# Fitting a helical minibinder to a CinA C-terminal domain

A protein surface that mixes nonpolar side chains, charged groups and exposed backbone poses a chemical problem: a binder must cover the greasy parts while compensating any polar group that it strips of water. The site considered here, on a CinA C-terminal domain-containing protein from Hymenobacteraceae, was such a surface. All structures and effects on binding described below came from computation, not from measurement.

Target sequence: MNESDLSRLAFKLKDKKMTIAFAESITGGMLISEFVKAKGTSDVLLGSIVTYAEEVKQKVLGVKKQTLKLYTAESQQVTNEMVMGLHKLLKADICVAVTGLGGSGASENKEKPVGTVFFSILCRNKVEEYRELFEGNATDIRKKAAAFIFEKIENTLDRHFEHE

Starting minibinder, 81 residues: RRFSRRITGGMTLEEIRQLLADFAKDNEGDEEAQAEYEWANEYLDEVEKIEASDDEDDAMILYFFLLFLLRHLLERQERRR

Modelled complex:
């Protein structure tokens, strides 16, 4: 999404009187950095919490130690717990969490290659999961993840208010 | 109880508990699967606990996580040949 697209999203949020917040790991603050480029974000954006280390995920967002043990930090399960922790702290109407593998971290388990990114979107009390595999270097992966999730956030918002 | 009486649009907590028990039985001797089963049951217990309180939104959110975890377990089981 370009800045014009992000401003459209911010306007939709404002029109619906909804707030948004982020819980970031792999993106390192890129989600909030991109979103604040748009016009009107000060009316809807609560903030972003960047929990990069596992200990910070536990202490700040309440991610469970057992979930980290069973699934690793780069997993849908941890991302889901991050979005719940964010919701409890900030109570934004839309909470978004992201984890993934952006660097060289070859694993004997081929299920999660480098470029795998997990997303959770919590809208009020409904949750959506996404898992994507992005190609490129770490910067490419972060940029593609940001573009992807902003499109999905807008889709989620549109579905929440859709009726005929 | 909201989840125990929900017949349309989703599974009841009793149905989910039975599916988890079936998974555990089908995966006897798999220590990782048993650990995941035990963890999924803790999520289910948390949903039941929160459902009894005034935290209806939190109960719904945890219910979604429980459904996603169940799906994860069943999909992983299917990938084994």
């Amino acid at each position: 999404m370009n800045e014009s697209d992000l401003s459209r999203l911010a306007f939709k949020l404002k029109d619906k009187k909804m707030t948004i917040a982020f819980a970031e790991s792999i993106t390192g603050g890129m989600l909030i950095s991109e979103f604040v480029k748009a016009k009107g974000t000060s009316d809807v954006l609560l903030g972003s919490i960047v929990t990069y280390a596992e200990e910070v995920k536990q202490k700040v967002l309440g991610v469970k130690k057992q979930t980290l043990k069973l699934y690793t930090a780069e997993s849908q399960q941890v991302t889901n717990e991050m979005v719940m922790g964010l919701h409890k702290l900030l109570k934004a109407d839309i909470c978004v969490a992201v984890t993934g593998l952006g660097g060289s971290g070859a694993s004997e388990n081929k299920e999660k290659p480098v470029g795998t990114v997990f997303f959770s979107i919590l809208c009020r009390n409904k949750v959506e999961e996404y898992r994507e595999l992005f190609e490129g270097n770490a910067t490419d992966i972060r940029k593609k993840a940001a573009a992807f999730i902003f499109e999905k956030i807008e889709n989620t918002l549109d579905r929440h208010f859709e009726h005929e | 109880r909201r989840f125990s009486r929900r017949i349309t649009g989703g599974m009841t907590l009793e149905e989910i508990r039975q599916l988890l028990a079936d998974f555990a039985k089908d995966n006897e001797g798999d220590e990782e699967a048993q650990a995941e089963y035990e963890w999924a049951n803790e999520y289910l217990d948390e949903v039941e606990k929160i459902e009894a309180s005034d935290d209806e939104d939190d109960a719904m959110i945890l219910y979604f996580f429980l459904l996603f975890l169940l799906r994860h377990l069943l999909e992983r089981q299917e990938r084994r040949r």

The binder's second helix lay against target residues K64 to Y71 and reached E81. Its third helix crossed the target's M84 and followed the loop and strand from N125 to E129. Each step mutated the parent sequence, meaning the best design up to that point, and was compared with it. Mutations always refer to the binder.

## Step 1: E32R/F64Q

Binder E32, in the second helix, had no stable target contact, while F64, in the third, rested on target K126 and V127. Predicted binding was stronger after the two mutations, and this variant became the parent sequence.

R32 lay against target L70 and hydrogen-bonded to its backbone. Q64 kept the old packing and added hydrogen bonds to the backbone of target N125 and V127. An amide can both donate and accept hydrogen bonds, which probably suited this exposed backbone, although either mutation could have supplied the gain.

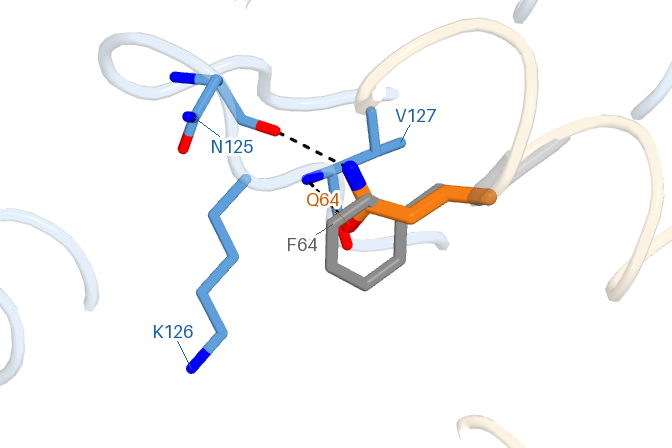
F64Q beside target N125, K126 and V127, with the old side chain in gray, the new one in orange and target residues in blue. Throughout, dashed lines are the polar contacts of just the one model drawn; the description keeps to bonds found in a majority of the models.

## Step 2: W39L/L73E

Binder W39 covered target K64, Q66 and L70 and hydrogen-bonded to T67, whereas binder L73 only grazed target Y71. By the model, the variant was less likely to bind, and it was dropped.

L39 touched target K64, T67 and L70 without the hydrogen bond, and E73 found no lasting partner. Binder E36 also lost its hydrogen bond to target Y71. These losses, or the new charge at position 73, could have been responsible.

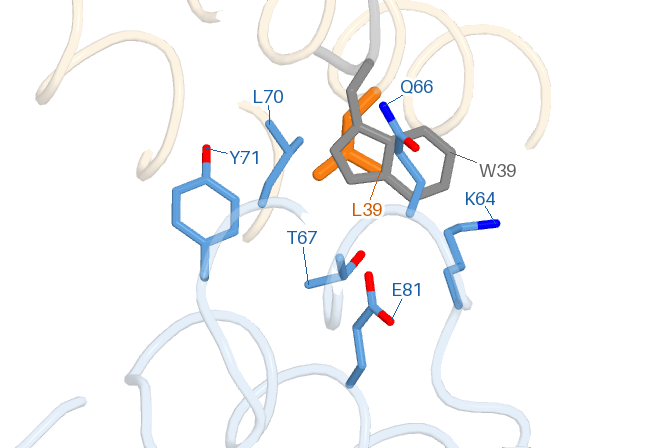
W39L near target K64, Q66, T67 and L70.

## Step 3: E36Y/L73A

Binder E36 leaned on target Y71 and hydrogen-bonded to it, and binder L73 brushed the same tyrosine. Predicted binding became much weaker, so the parent sequence stood.

Y36 packed against target L70 and Y71 but formed no hydrogen bond, and A73 made no steady contact. A carboxylate is a good acceptor for a tyrosine hydroxyl, and extra packing may have been a poor substitute.

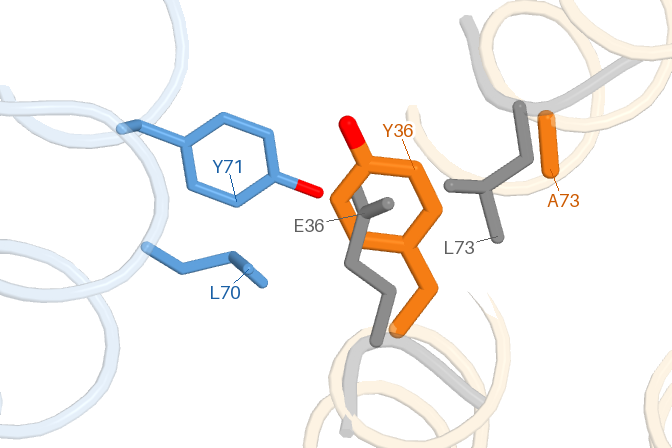
E36Y and L73A beside target L70 and Y71.

## Step 4: Y43M/H72N

Binder Y43 lay against target E81 and hydrogen-bonded to it, while binder H72 skimmed target Y71 and Q77. The model found the variant about as likely to bind, and it was not kept.

M43 lost contact with the target, and N72 only brushed target Q77. Elsewhere, binder R71 formed a salt bridge with target E129, and binder F68 shifted from target V127 toward Q76 and Q77. Gains and losses may have cancelled.

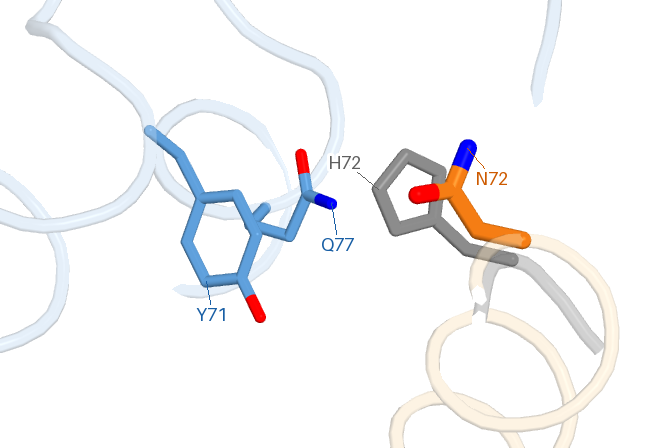
H72N near target Y71 and Q77.

## Step 5: R32Y/I61W

Binder R32 held the backbone of target L70, and binder I61 sat among target M84, H87, L122 and N125. This pair made binding much less likely in the model and was discarded.

Y32 preserved the arginine's contacts. W61 kept the isoleucine's neighbors and added a hydrogen bond to the backbone of target R124, but binder D58 lost its bond to target H87. The contacts hardly explained so large a decline; perhaps the indole was too bulky for this recess.

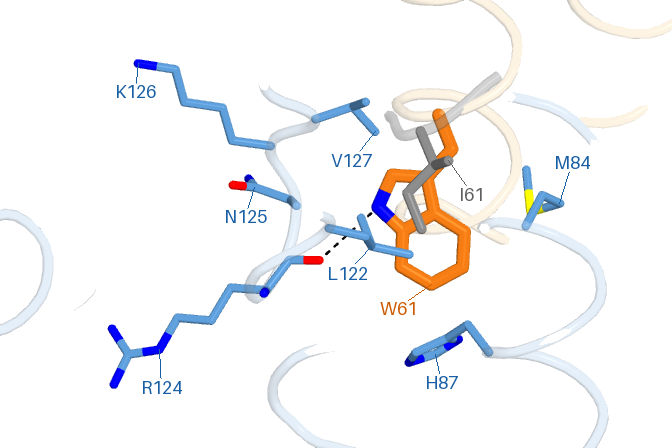
I61W among target M84, H87, L122, R124 and N125.

## Step 6: E36L/I61Q

In the parent sequence, E36 bonded to target Y71, and binder I61 occupied the patch around target M84 and L122. The variant had far weaker predicted binding and was set aside.

The model could not place this binder reliably, so no new contacts could be assigned. Removing a hydrogen-bond acceptor and putting an amide against nonpolar side chains were both plausible costs.

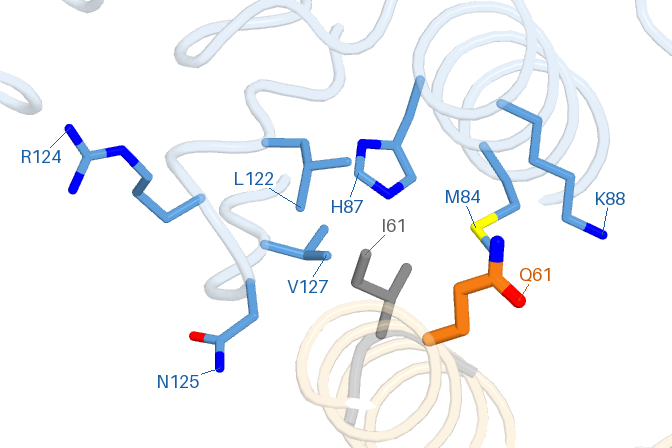
I61Q, laid onto the earlier design's pose, near target M84, H87, L122 and N125.

## Step 7: M60N/L73F

Binder M60 rested on target N125, and binder L73 lay at the edge of target Y71. With both replaced, predicted binding was much weaker, leaving the parent sequence unchanged.

N60 traded packing for a hydrogen bond to the backbone of target N125, while F73 still scarcely reached target Y71. These small differences did not account for the outcome. Asparagine's low helix propensity may have contributed.

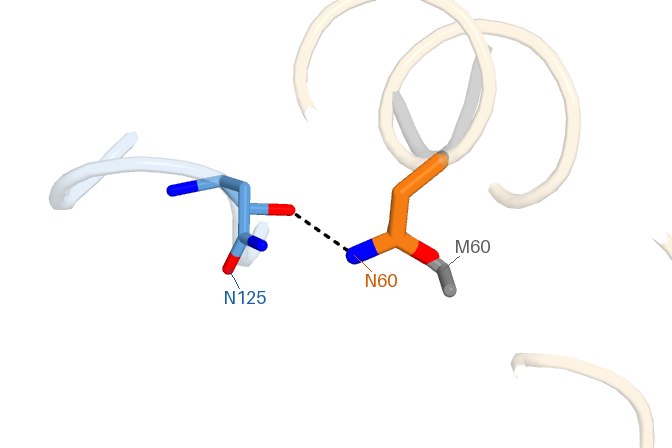
M60N beside target N125.

## Step 8: E36V/F68Y

Binder E36 accepted a hydrogen bond from target Y71, and binder F68 covered target V127 and E129. The model judged this variant far less likely to bind, and it was rejected.

V36 touched target L70 instead of Y71, and binder L69 also lost that tyrosine. Y68 lay against target Q76 and E129. A loosened hold on target Y71 was a likely cause, possibly compounded by valine's poor fit to helical geometry.

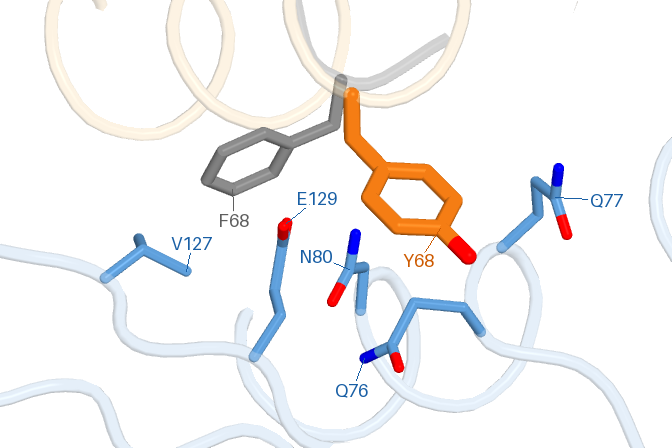
F68Y near target Q76, V127 and E129.

## Step 9: Y43F/Q64M

Both original residues made hydrogen bonds, binder Y43 to target E81 and binder Q64 to the backbone of target N125 and V127. Predicted binding weakened sharply, and neither mutation was retained.

F43 had no stable contact, while M64 kept only the packing on target K126 and V127. Because loss of the Y43 bond had been tolerated in step 4, the missing backbone bonds were the likelier cause.

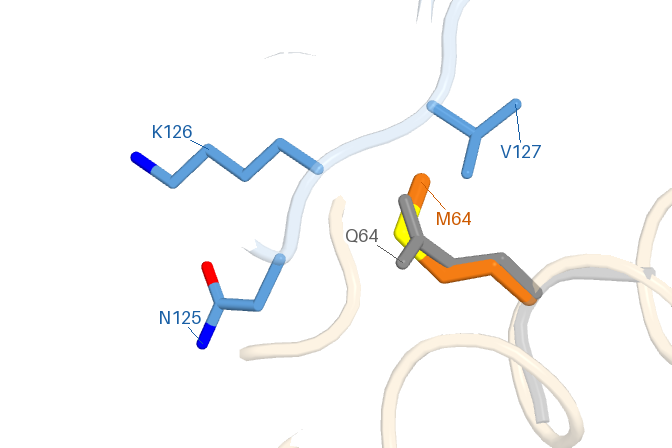
Q64M beside target N125, K126 and V127.

## Step 10: E36Y/F65Y

Binder E36 engaged target Y71, and binder F65 pressed against target N80, V83, M84 and V127. The variant was much less likely to bind, by the model, and went no further.

No dependable arrangement of the complex emerged. E36Y had already accompanied a large decline in step 3, although burying a new hydroxyl at position 65 might have added a penalty.

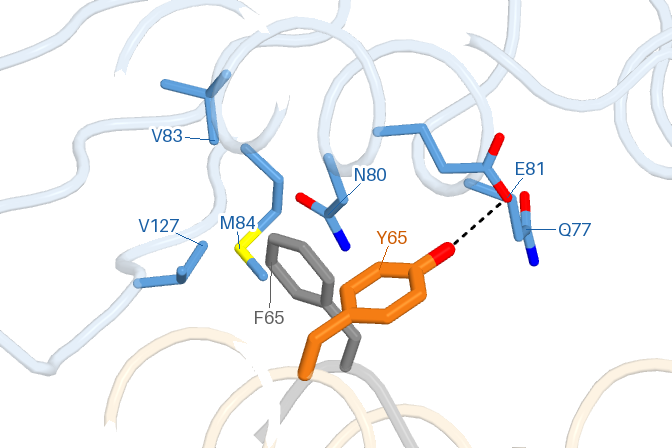
F65Y among target N80, V83, M84 and V127.

## Step 11: R32K/Q64S

Binder R32 and Q64 each hydrogen-bonded to target backbone, the former at L70 and the latter at N125 and V127. Predicted binding was weaker with these substitutions, so the parent sequence was kept.

K32 only grazed target L70, and S64 touched target V127 without the backbone bonds. Charge and polarity had been conserved, which suggested that reach and hydrogen-bond geometry mattered at one or both positions.

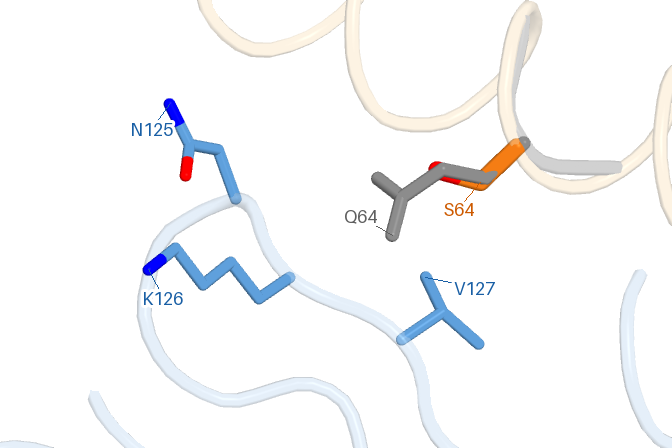
Q64S beside target N125, K126 and V127.

## Step 12: L62R/F68N

Binder L62 touched target M84, while binder F68 lay over target V127 and E129. Predicted binding was essentially unchanged, and the pair was not adopted.

R62 still reached target M84 but came near the like charge of target K88, which formed a salt bridge with binder D58. N68 hydrogen-bonded to target E129, and binder R71 paired with the same glutamate. These polar gains may have offset the repulsion and lost packing.

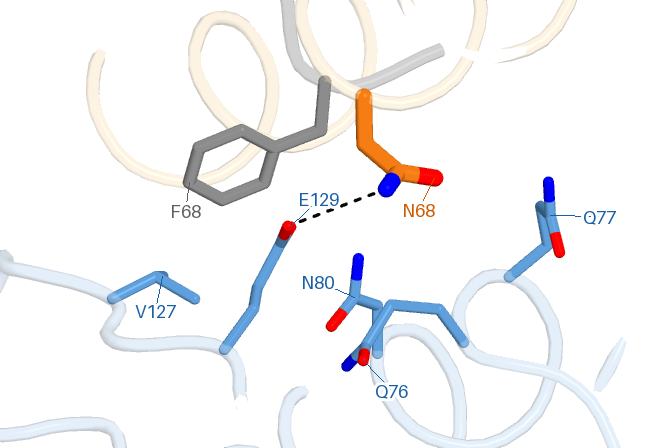
F68N near target V127 and E129.

## Step 13: K49A/D57E

Binder K49 had no lasting target contact, whereas binder D57 touched and hydrogen-bonded to target N125. By the model, binding was about equally likely, and the parent sequence remained.

A49 stayed out of the interface. The longer E57 lost the hydrogen bond but lay against target H87 and N125, and binder E46 gained a salt bridge to target K64. The aspartate's bond therefore appeared replaceable.

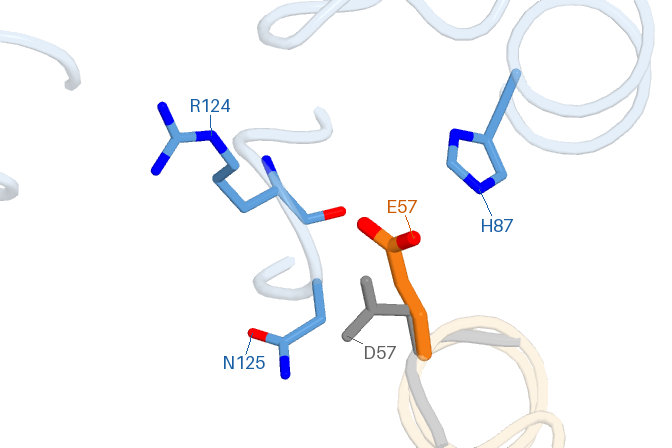
D57E near target H87, R124 and N125.

## Step 14: W39L/F65V

Binder W39 spanned target K64, Q66, T67 and L70, and binder F65 met target N80, V83, M84 and V127. The smaller side chains gave stronger predicted binding, and this variant became the new parent sequence.

L39 fitted against target K64, T67 and L70, and V65 against target N80 and M84. Target K64 also gained a salt bridge with binder E42 and packing from binder Y43. W39L had fared worse with L73E on the same parent sequence, so its partner mattered. Reduced bulk may have let the helices settle more favorably, but neither mutation was tested alone.

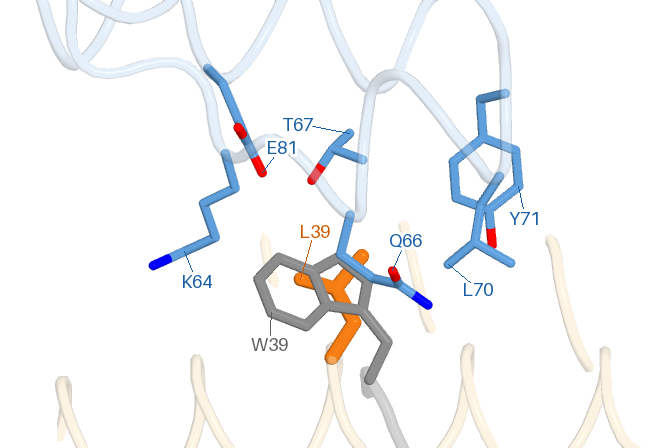
W39L beside target K64, T67 and L70.

## Step 15: D58R/F68Y

In the new parent sequence, D58 formed a salt bridge with target K91, and binder F68 still covered target V127 and E129. The mutations left predicted binding about the same and were not carried forward.

R58 lost the salt bridge and approached the positive target K88. Y68 kept the ring's packing and added a hydrogen bond to the backbone of target V127, possibly balancing the electrostatic cost.

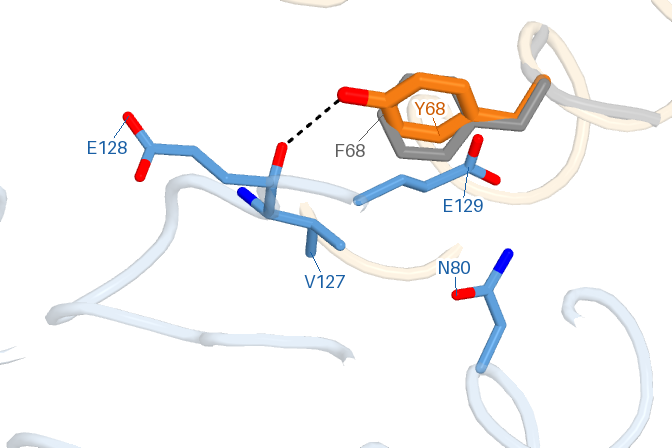
F68Y beside target N80, V127, E128 and E129.

## Step 16: Q64Y/V65W

Binder Q64 held the backbone of target N125 and V127, while binder V65 contacted target N80 and M84. In the model, binding became far less likely, and the variant was discarded.

Y64 merely brushed target N125, and binder I61 lost its contact with that residue. W65 lay on target N80, E81 and M84. Loss of the backbone bonds probably mattered, and adjacent large rings may also have crowded the interface.

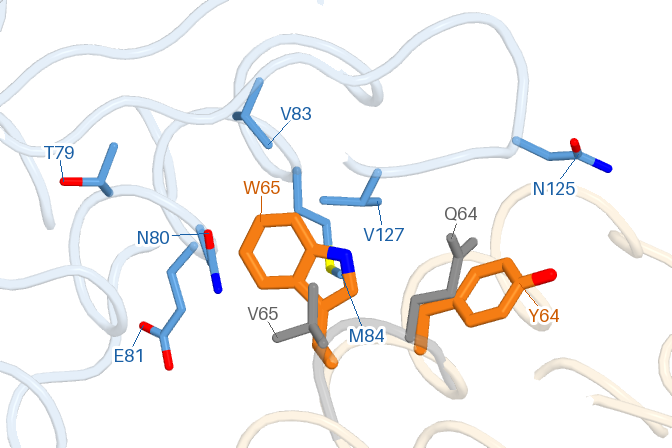
Q64Y and V65W near target N80, E81, M84, N125 and V127.

## Step 17: F68Y/R80A

Binder F68 rested on target V127 and E129, and binder R80, near the chain's end, had no steady partner. No appreciable change in predicted binding followed, so the parent sequence stood.

This time Y68 touched target Q76, Q77 and E129 without a backbone bond, and A80 remained unengaged. The ring's varying placement suggested a permissive part of the site.

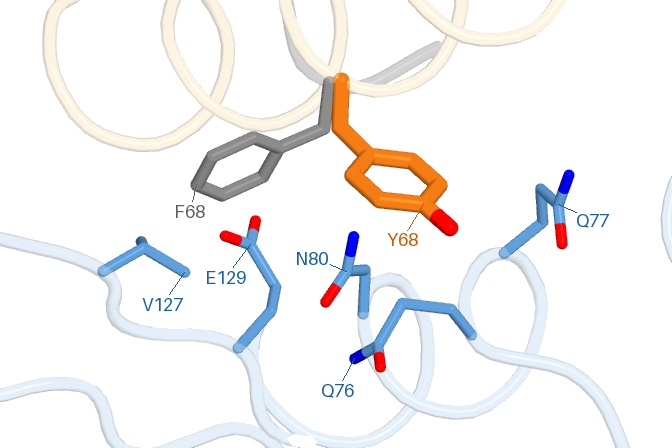
F68Y near target Q76, Q77, V127 and E129.

## Step 18: Y43W/I61L

Binder Y43 touched target K64 and hydrogen-bonded to target E81, and binder I61 nestled among target M84, H87, L122 and N125. Predicted binding was weaker, and the pair was rejected.

W43 reproduced the tyrosine's contacts, while L61 kept the isoleucine's and added target K126. However, binder D57 and M60 both lost hold of target N125. A change in side-chain shape may have displaced the start of the third helix from that loop.

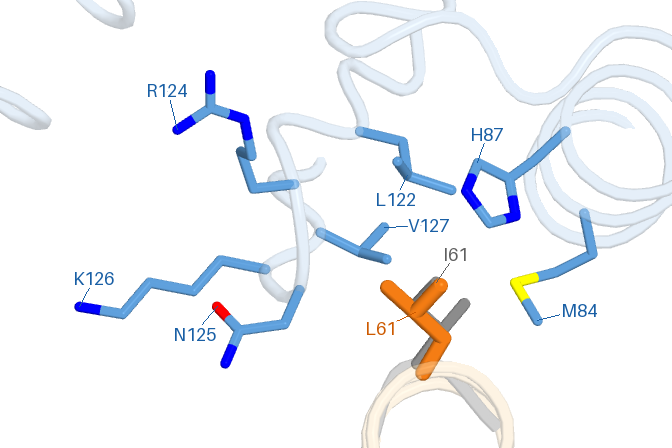
I61L among target M84, H87, L122, N125 and K126.

## The combined design: E32R/W39L/F64Q/F65V

The best design carried the mutations from steps 1 and 14. Its predicted binding was much stronger than that of the starting design, and its interface was modelled with confidence.

Final sequence: RRFSRRITGGMTLEEIRQLLADFAKDNEGDERAQAEYELANEYLDEVEKIEASDDEDDAMILYQVLLFLLRHLLERQERRR

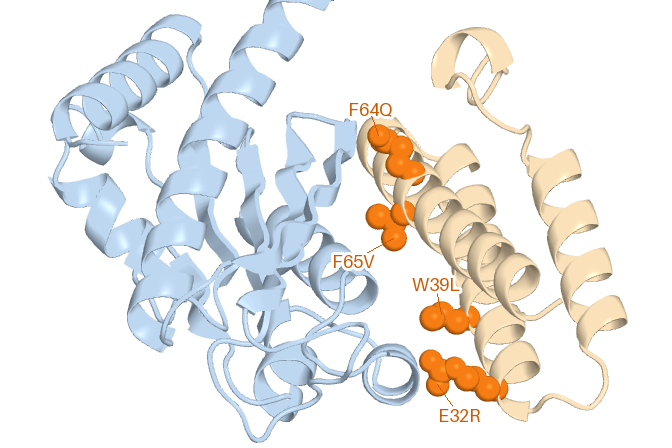
The whole final complex, with the target in pale blue, the binder in pale orange and the side chains changed from the start as orange spheres.

## What the predictions favored

The predictions favored polar side chains long enough to reach exposed target backbone: binder Q64 at target N125 and V127, and, less certainly, binder R32 at target L70. They also favored binder E36 as an acceptor for target Y71. Around target M84, moderate nonpolar residues fared best, namely binder I61 and V65. Binder L39 covered target T67 and L70, while binder E42 and E46 complemented target K64.

Binder positions 43, 57, 58, 62, 68 and 72 tolerated at least one substitution. The changes to avoid were replacing binder E36, I61 or Q64 and putting tyrosine or tryptophan at position 65; mutations of binder M60 and L73 also accompanied declines, for unclear reasons. Since mutations always came in pairs, these assignments remained inferences. Overall, the model preferred compact nonpolar packing flanked by well-placed hydrogen bonds.